The target was a bacterial putative pterin-4-alpha-carbinolamine dehydratase.

Target sequence (residues named without a prefix): MSEHALSQPAIHLALKHLPSWQYQNNFIVNSYRFKNFVQAFEFMGRVADYAEQQNHHPDWSNCYNKVDISLTTHELGGVSERDFKLATLIEDLYQQYYLTK

Starting antibody Fv (heavy chain H:, light chain L:, each numbered sequentially): VH: QVQLVQSGAEVKKPGASVKVSCKASGYTLKFSLVHWVRQAPGQGLEWMGYIRILLGSTNYHQNFKDRVTMTRDTSISTAYMELSRLRSDDTAVYYCARQDLMDFTKYRMKPWGQGTTVTVSS VL: DIVMSQSPSSLSASVGDRVTITCKSSQSLYDVKVEHNMLAWYQQKPGKSPKLLIYWGTNRESGVPDRFSGSGSGTDFTLTISSLQPEDFATYYCQQDYKNYTFGQGTKLEIK

In silico complex, binder last:
């Protein structure tokens, strides 16, 4: 697996399978909403476990029931395969446990 | 090297169902789509649909939507395709093919399973 | 569905010949954000599963001999084999993945 920042076309190709995520300002980003703060905080704890396993960590914030997540690979100067791997794990976590349909 | 190994040949009667398995070796399917493509004798390739392994969500071609069910068991890296209410024109070789969602620079079906021959005859 | 039409349905050729196979889609396969044509070419030999040759219209898959080339864009695509070898006699399929997945009907390349 190559350790390089992805081109914008490669980023957009990968985003076809993460439709809630967007490319902005050299990051891929998403916002998640929850029923309440307790669920948002629990979600963040589960994301933290994935981040530690991957040795790759988000720039993120939480306000009440909202979690904003931004991913980039600073040492590569842009978005990389690591960002997409973590984003995919995050999206799966949300879909499996927190999606309110 | 990742390989996809499919279950063996099946002979079925009209009206029955068949379930074909597709097991990955040397790699997990977790971050993959698994496509199912069939080929009737002497005919071309026909895309049936895919399953997104991580989420279990499916995308079926309209021609198969009411008869096909795609499932997976992530614990044994195996995808399944079940086709019900079989007809003689369902006689074909059924292939699985992987699309790696973690291959962010390319978008392709590779590898393919060896194929499973399903024969539907009375 | 995006319809994929291949031409010819079959052809005969000799070792050493230059062969072209065309594929026409019912709508453009160029994705402006991905900046690629969402078109692939596959080779299939009797009794074998398909093998990927070309992706994104023009990009050769690893391990594919350089006598295979893809060209074209939008709705019109061509697979070229510059000098046929004995192992190239097979059936060739184009496939779009712009929206869902559709294969062309195939082009059977036979020895003359």
């Amino acid at each position: 697996m190559s350790e390089h920042a992805l081109s914008q076309p490669a980023i957009h190709l990968a985003l076809k399978h993460l439709p809630s995520w967007q490319y902005q300002n050299n990051f891929i980003v998403n916002s998640y909403r929850f029923k309440n703060f307790v669920q948002a905080f629990e979600f963040m704890g589960r994301v933290a476990d994935y981040a530690e396993q991957q040795n790759h960590h988000p720039d993120w914030s939480n306000c009440y029931n909202k979690v904003d997540i931004s991913l980039t690979t600073h040492e590569l100067g842009g978005v990389s395969e690591r960002d997409f791997k973590l984003a995919t794990l995050i999206e799966d976590l949300y879909q499996q446990y927190y999606l309110t349909k | 090297q990742v390989q996809l190994v499919q279950s063996g040949a099946e002979v079925k009667k009209p009206g029955a169902s068949v379930k074909v398995s597709c097991k990955a070796s040397g790699y997990t399917l977790k971050f993959s789509l698994v496509h199912w493509v069939r080929q009737a004798p002497g005919q071309g390739l026909e895309w049936m649909g895919y399953i997104r392994i991580l989420l279990g969500s499916t995308n079926y071609h309209q021609n198969f939507k009411d008869r096909v069910t795609m499932t997976r068991d992530t614990s044994i890296s195996t995808a399944y395709m079940e086709l019900s209410r079989l007809r003689s024109d369902d006689t074909a070789v059924y292939y699985c093919a992987r699309q790696d969602l973690m291959d962010f620079t390319k978008y392709r079906m590779k590898p393919w399973g060896q194929g499973t021959t399903v024969t539907v005859s009375s | 569905d995006i319809v994929m039409s291949q031409s010819p349905s079959s052809l005969s050729a000799s070792v050493g010949d230059r062969v072209t196979i065309t594929c026409k889609s019912s709508q453009s396969l160029y994705d402006v954000k991905v900046e690629h044509n969402m078109l692939a070419w596959y080779q299939q030999k009797p009794g074998k599963s398909p093998k990927l040759l070309i992706y994104w219209g023009t990009n050769r898959e690893s391990g594919v001999p350089d006598r295979f080339s893809g060209s074209g864009s939008g709705t019109d695509f061509t697979l070229t084999i510059s000098s046929l070898q004995p192992e190239d006699f097979a059936t060739y399929y184009c496939q779009q993945d712009y929206k869902n997945y559709t294969f062309g009907q195939g082009t059977k390349l036979e020895i003359k």

All structures and outcomes described here were predicted by computation, and none was measured in an experiment.

## Variant 1

Threonine went in place of H:Leu54, a CDR-H2 residue that lay against the target's Asp92. With this mutation in the starting design, predicted binding improved greatly, and the variant became the incumbent, the best design so far. H:Thr54 rested on Leu89, while H:Arg52 reached Asp92, H:Tyr50 met His17 and H:Leu55 met the target's Tyr50. A smaller, more polar side chain may have let the loop settle beside this acidic part of the helix.

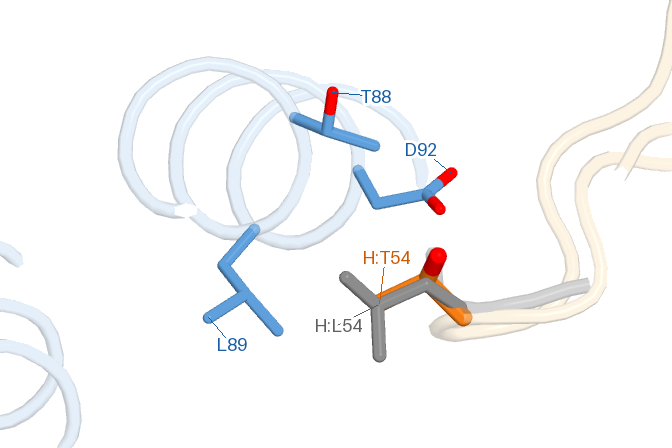
Threonine (orange) in place of H:Leu54 (gray, overlaid on the new pose), with target residues Thr88, Leu89 and Asp92 in blue. The close-ups each come from a single predicted structure, whose polar contacts are dashed; only those that persist from model to model count as bonds in the text.

## Variant 2

Serine went in place of H:Lys106, glutamine in place of H:Tyr107 and alanine in place of L:His36. Only the tyrosine, in CDR-H3, had steady contacts, touching Leu13 and His17 and hydrogen-bonding to the latter. With these mutations, the binder was expected to bind more tightly, and it became the incumbent. Glutamine kept the Leu13 contact and the hydrogen bond, serine grazed Leu13, and several CDR-H2 contacts shifted. Reduced bulk may have helped, but no single mutation could be credited.

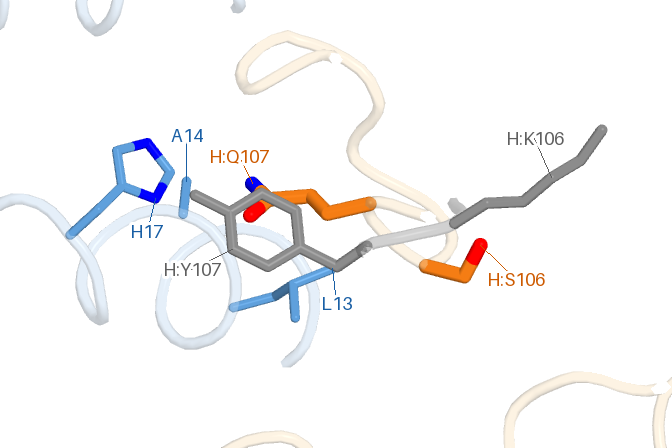
Glutamine in place of H:Tyr107 and serine in place of H:Lys106, with Leu13, Ala14 and His17.

## Variant 3

In CDR-H3, lysine went in place of H:Asp103, which grazed Leu13, and histidine in place of H:Phe104, which nestled among Leu6, Ala14, Glu81 and Phe84. The variant was predicted to show far weaker binding than the incumbent. It could not be placed reliably on the target. Histidine was perhaps too polar for this largely hydrophobic pocket, though the neighboring charge reversal may also have mattered.

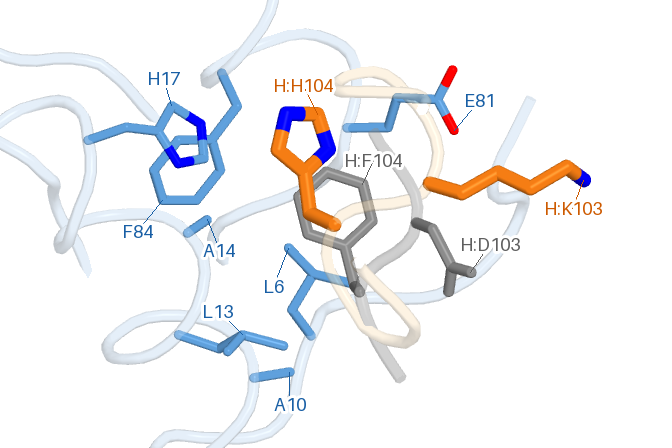
Histidine in place of H:Phe104 and lysine in place of H:Asp103, overlaid on the incumbent's pose near Leu6, Leu13 and Phe84.

## Variant 4

This variant carried phenylalanine in place of H:Lys30, tyrosine in place of H:Phe104 and alanine in place of L:Val34. The old residues respectively brushed Leu89, filled the Phe84 pocket and touched His12 and Leu13. Versus the incumbent, it was modelled as much the weaker binder. No dependable structure emerged, but burying a hydroxyl or shrinking the valine could each have been costly.

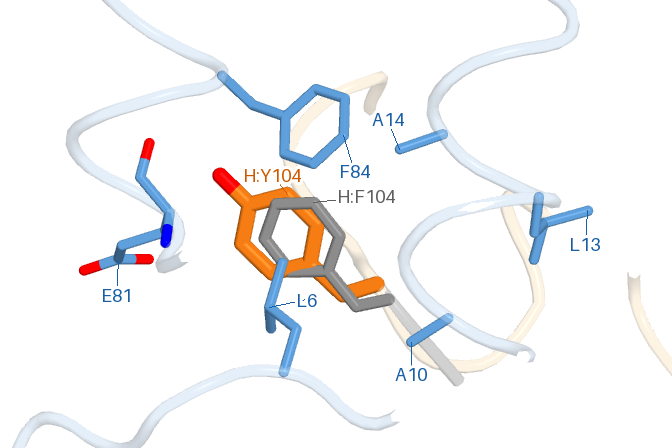
Tyrosine in place of H:Phe104, with Leu6, Ala14, Glu81 and Phe84.

## Variant 5

Leucine went in place of H:Phe31, threonine in place of H:Arg52 and asparagine in place of L:Val34. The phenylalanine had covered Lys85, Thr88 and Leu89, the arginine had hydrogen-bonded to the His17 backbone, and the valine had touched His12 and Leu13. When these mutations entered the incumbent, computed binding weakened sharply. The binding geometry was uncertain, so lost hydrophobic packing on both helices was only a plausible explanation.

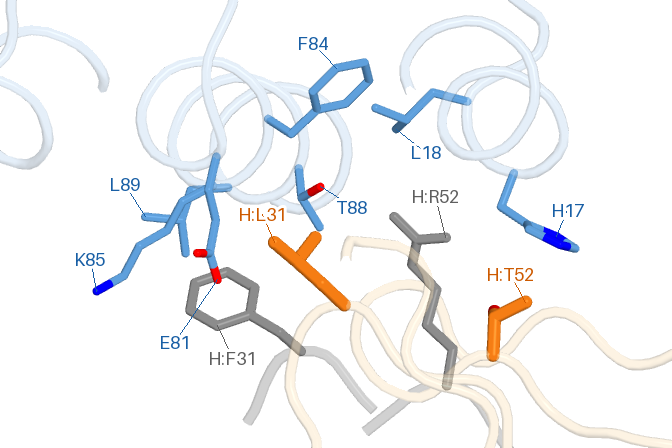
Leucine in place of H:Phe31 and threonine in place of H:Arg52, with His17, Lys85, Thr88 and Leu89.

## Variant 6

Proline went in place of H:Leu101, which leaned on His17 from CDR-H3. The binder was expected to bind about as tightly, so the incumbent stayed. Proline only skimmed Ala14 and His17, but H:Arg52 regained Asp92, and H:Leu55 traded Gln95 for Leu93 and a backbone hydrogen bond with Gln96. These shifts may have offset the lost packing.

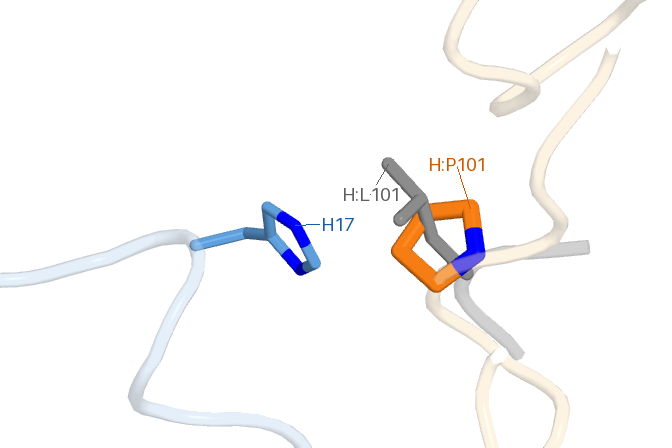
Proline in place of H:Leu101, beside His17.

## Variant 7

Histidine went in place of H:Arg52, which bonded to the His17 backbone, and isoleucine in place of L:Val34, which met His12 and Leu13 from CDR-L1. The variant was predicted to show stronger binding and became the incumbent. Isoleucine kept both contacts, perhaps filling the space better, while histidine only brushed His17 and Thr88. H:Thr54 gained Asp92, and H:Leu55 exchanged Gln95 for Glu91. Lys16 lost its L:Asp31 salt bridge and L:Met38 contact but gained a backbone hydrogen bond with L:Asp97. Either mutation could have driven the improvement.

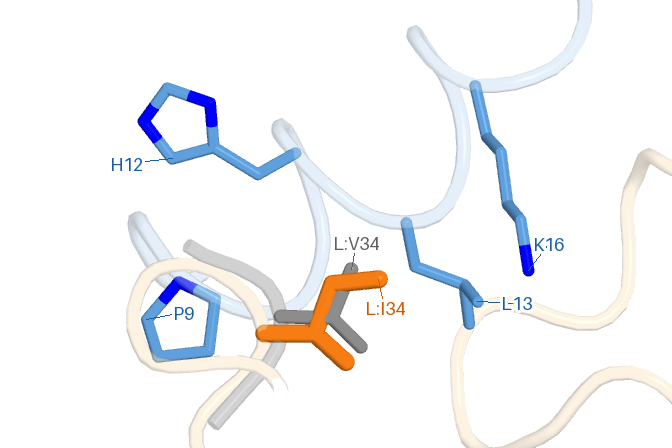
Isoleucine in place of L:Val34, with Pro9, His12, Leu13 and Lys16.

## Variant 8

Arginine went in place of L:Lys33, which rested against His12. Versus the incumbent, this was computed to be about an equally good binder, and it was not kept. Arginine made the same contact, suggesting that either long, positively charged side chain served.

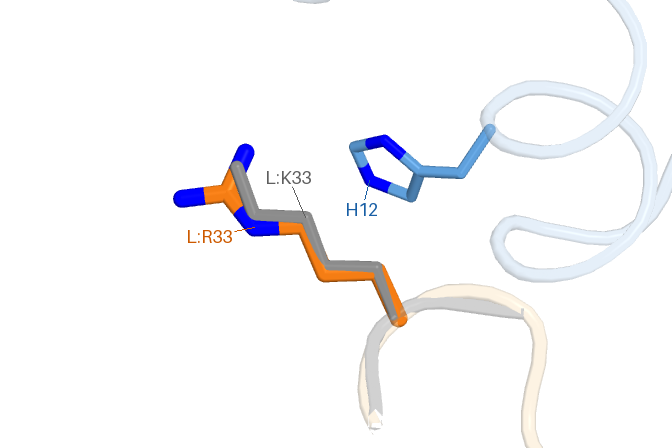
Arginine in place of L:Lys33, beside His12.

## Variant 9

Alanine went in place of H:Thr105, a CDR-H3 residue that scarcely reached Leu13. When it was introduced, predicted binding was essentially unchanged, and the incumbent remained. Alanine made no lasting contact, so the threonine had probably contributed little.

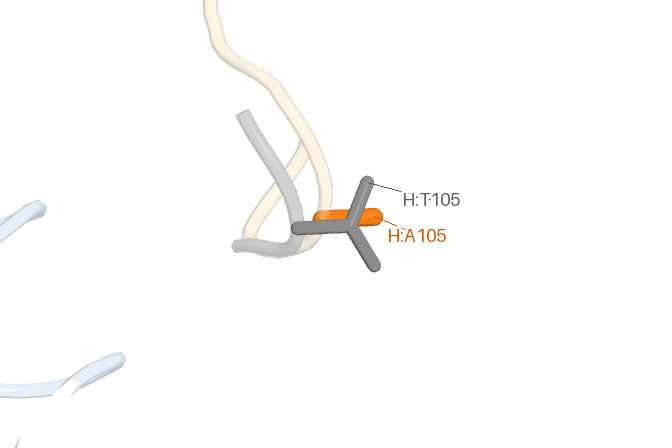
Alanine in place of H:Thr105, with no target residue near enough to draw.

## Variant 10

Valine went in place of H:Lys30, lysine in place of H:Leu55 and serine in place of H:Leu101. H:Lys30 had brushed Leu89, H:Leu55 had lain along Glu91 and Asp92, and H:Leu101 had touched His17. With these mutations, the binder was expected to bind far less tightly. No trustworthy complex was obtained. Losing two leucines may have outweighed any attraction between the new lysine and the acidic patch.

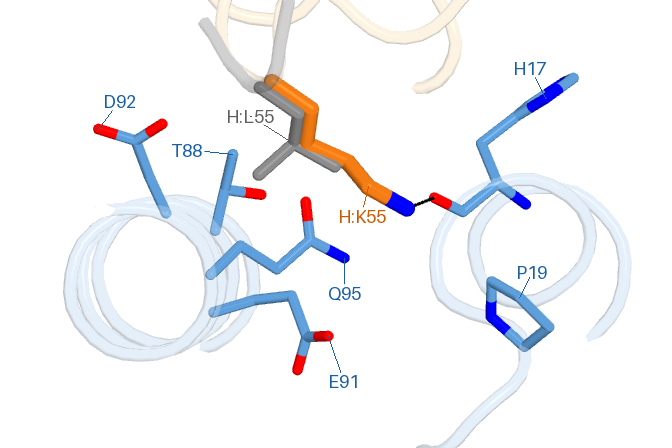
Lysine in place of H:Leu55, with Glu91, Asp92 and Gln95.

## Variant 11

Phenylalanine went in place of H:Leu55, aspartate in place of H:Thr105 and methionine in place of H:Ser106. The leucine had contacted Glu91 and Asp92, and the other two had grazed Leu13. Predicted binding was on par with the incumbent, which stayed. Phenylalanine spread across Leu18, Thr88, Glu91, Asp92 and Gln95, while the other two positions remained marginal. The contacts did not explain why the broader footprint brought no gain.

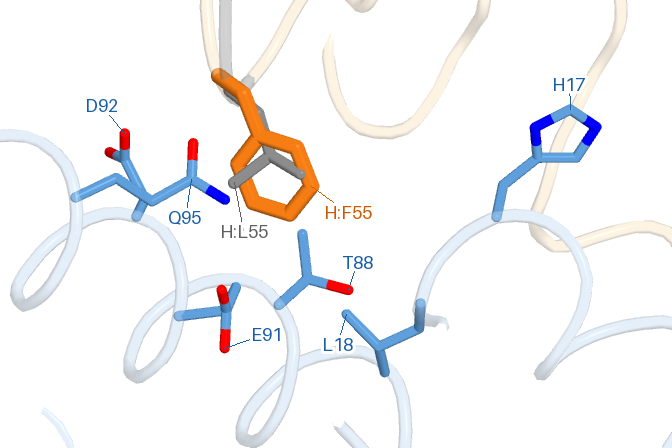
Phenylalanine in place of H:Leu55, with Leu18, Thr88, Glu91, Asp92 and Gln95.

## Variant 12

Aspartate went in place of H:Leu33, which touched His17 from CDR-H1, and arginine in place of the pocket-filling H:Phe104. Versus the incumbent, this was predicted to be by far the weaker binder. Arginine retained only Leu6. Aspartate hydrogen-bonded to His17, but that residue lost its contact with H:Tyr50 and its hydrogen bond with L:Tyr101. Charged groups probably substituted poorly for nonpolar packing at one or both sites.

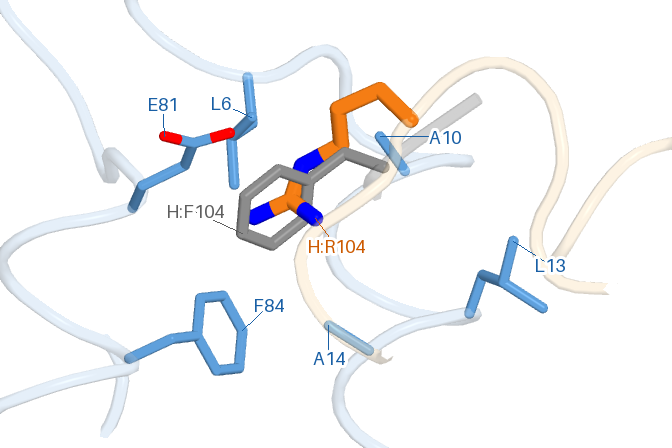
Arginine in place of H:Phe104, with Leu6, Ala14, Glu81 and Phe84.

## Variant 13

Tryptophan went in place of H:Leu33, glutamine in place of H:Thr54 and glycine in place of H:Leu101. Both leucines had touched His17, and the threonine Thr88 and Asp92. When these mutations were introduced, modelled binding fell steeply. Glutamine added a hydrogen bond to Asp92 and tryptophan still met His17, but glycine made no steady contact, and H:Tyr50 and L:Tyr101 lost their hold on His17. The fit around that histidine had likely been disturbed.

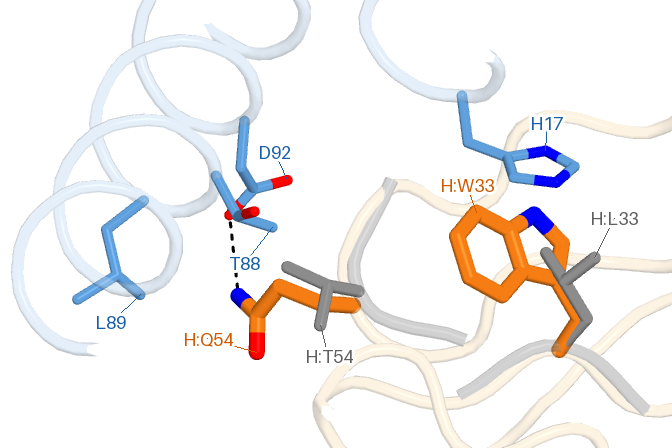
Glutamine in place of H:Thr54 and tryptophan in place of H:Leu33, with His17, Thr88, Leu89 and Asp92.

## Variant 14

Phenylalanine went in place of H:Leu33, against His17, and lysine in place of L:Ile34, against His12 and Leu13. With this pair, the binder was expected to bind much less tightly. Its position on the target was unresolved. Crowding at His17 and a charge beside nonpolar Leu13 were both possible causes.

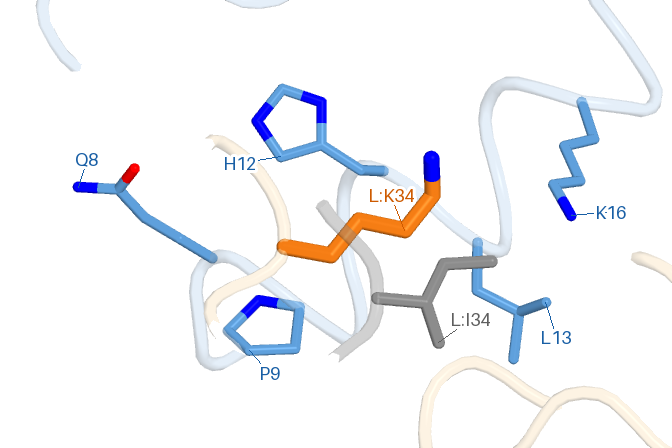
Lysine in place of L:Ile34, with His12, Leu13 and Lys16.

## Variant 15

Lysine went in place of H:Thr54, which sat on Thr88 and Asp92, and methionine in place of L:Ile34, which sat on His12 and Leu13. The variant was predicted to show weaker binding than the incumbent. Both kept those contacts, with lysine adding a salt bridge to Asp92 and methionine reaching Lys16. However, the hydrogen bonds of L:Tyr98 with Lys16 and L:Tyr101 with His17 disappeared. The longer side chains may have nudged CDR-L3 out of position.

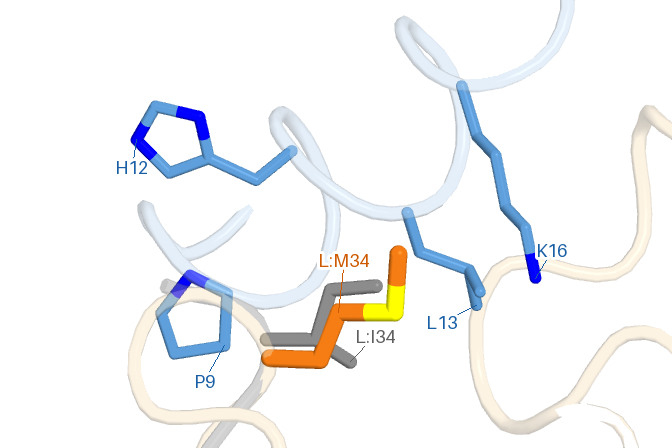
Methionine in place of L:Ile34, with Pro9, His12, Leu13 and Lys16.

## Variant 16

Methionine went in place of H:Phe31, tyrosine in place of H:Asp103 and tryptophan in place of H:Gln107. The phenylalanine had covered Lys85, Thr88 and Leu89, while the glutamine rested on Leu13 and the aspartate grazed it. Versus the incumbent, this was computed to be a far weaker binder. Methionine missed Leu89, tyrosine only brushed Glu81, tryptophan found no steady partner, and L:Tyr98 lost its bond with Lys16. Thinner packing on both helices was the likely cause.

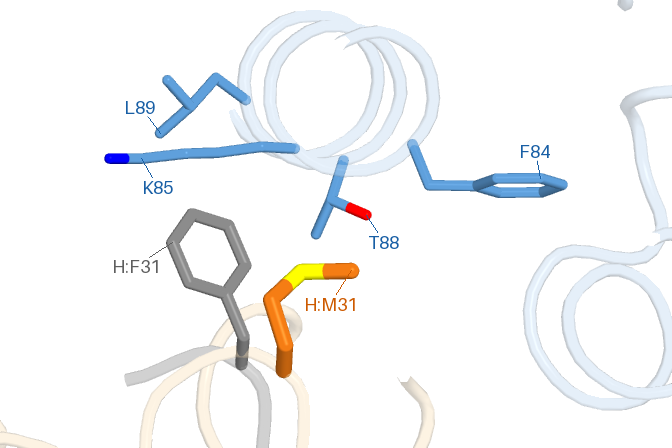
Methionine in place of H:Phe31, with Phe84, Lys85, Thr88 and Leu89.

## Variant 17

Isoleucine went in place of H:Lys30, lysine in place of H:Phe104 and valine in place of H:Ser106. The phenylalanine had filled its pocket, whereas H:Lys30 merely brushed Leu89, and H:Ser106 Leu13. When these mutations entered the incumbent, predicted binding was greatly weakened. The new lysine held only Leu6, isoleucine made no lasting contact, and valine still grazed Leu13. Lost pocket packing was the likeliest reason, though it was not tested alone.

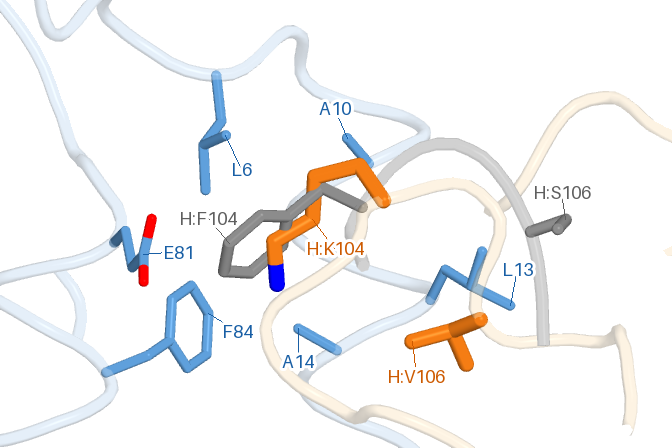
Lysine in place of H:Phe104 and valine in place of H:Ser106, with Leu6, Leu13, Ala14 and Phe84.

## What the predictions favored

Variant 7 was the best overall, with far stronger predicted binding than the start. It carried H:Thr54 from variant 1, H:Ser106, H:Gln107 and L:Ala36 from variant 2, and its own H:His52 and L:Ile34.

Final sequence: VH: QVQLVQSGAEVKKPGASVKVSCKASGYTLKFSLVHWVRQAPGQGLEWMGYIHITLGSTNYHQNFKDRVTMTRDTSISTAYMELSRLRSDDTAVYYCARQDLMDFTSQRMKPWGQGTTVTVSS VL: DIVMSQSPSSLSASVGDRVTITCKSSQSLYDVKIEANMLAWYQQKPGKSPKLLIYWGTNRESGVPDRFSGSGSGTDFTLTISSLQPEDFATYYCQQDYKNYTFGQGTKLEIK

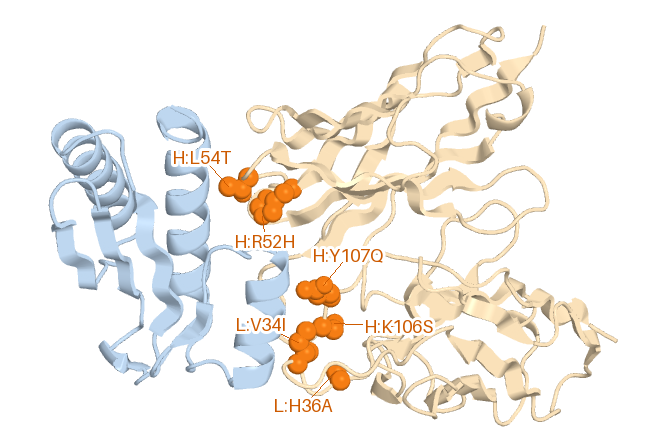
The final complex, with the target pale blue, the binder pale orange and side chains that differ from the start as orange spheres.

The predictions favored nonpolar packing across two target helices: phenylalanine at H:104 among Leu6, Ala14, Glu81 and Phe84, H:Met102 alongside it, and phenylalanine at H:31 over Lys85, Thr88 and Leu89. Around His17 they favored keeping H:Leu33, H:Tyr50 and H:Leu101 (where proline was tolerated), together with the CDR-L3 hydrogen bonds to Lys16 and His17. Compact, branched side chains did best at H:54, with threonine beside Asp92, and apparently at L:34, with isoleucine against His12 and Leu13. Glutamine sufficed at H:107, while H:55, H:105, H:106 and L:33 allowed some variation.

They argued against polar or charged replacements for H:Phe104, giving up the ring at H:31, adding bulk or charge at H:33, and putting small, polar or long side chains at L:34. These warnings all came from combined mutations, so individual blame remained an inference. An added salt bridge or hydrogen bond was not enough to improve predicted binding when existing contacts around Lys16 or His17 were lost.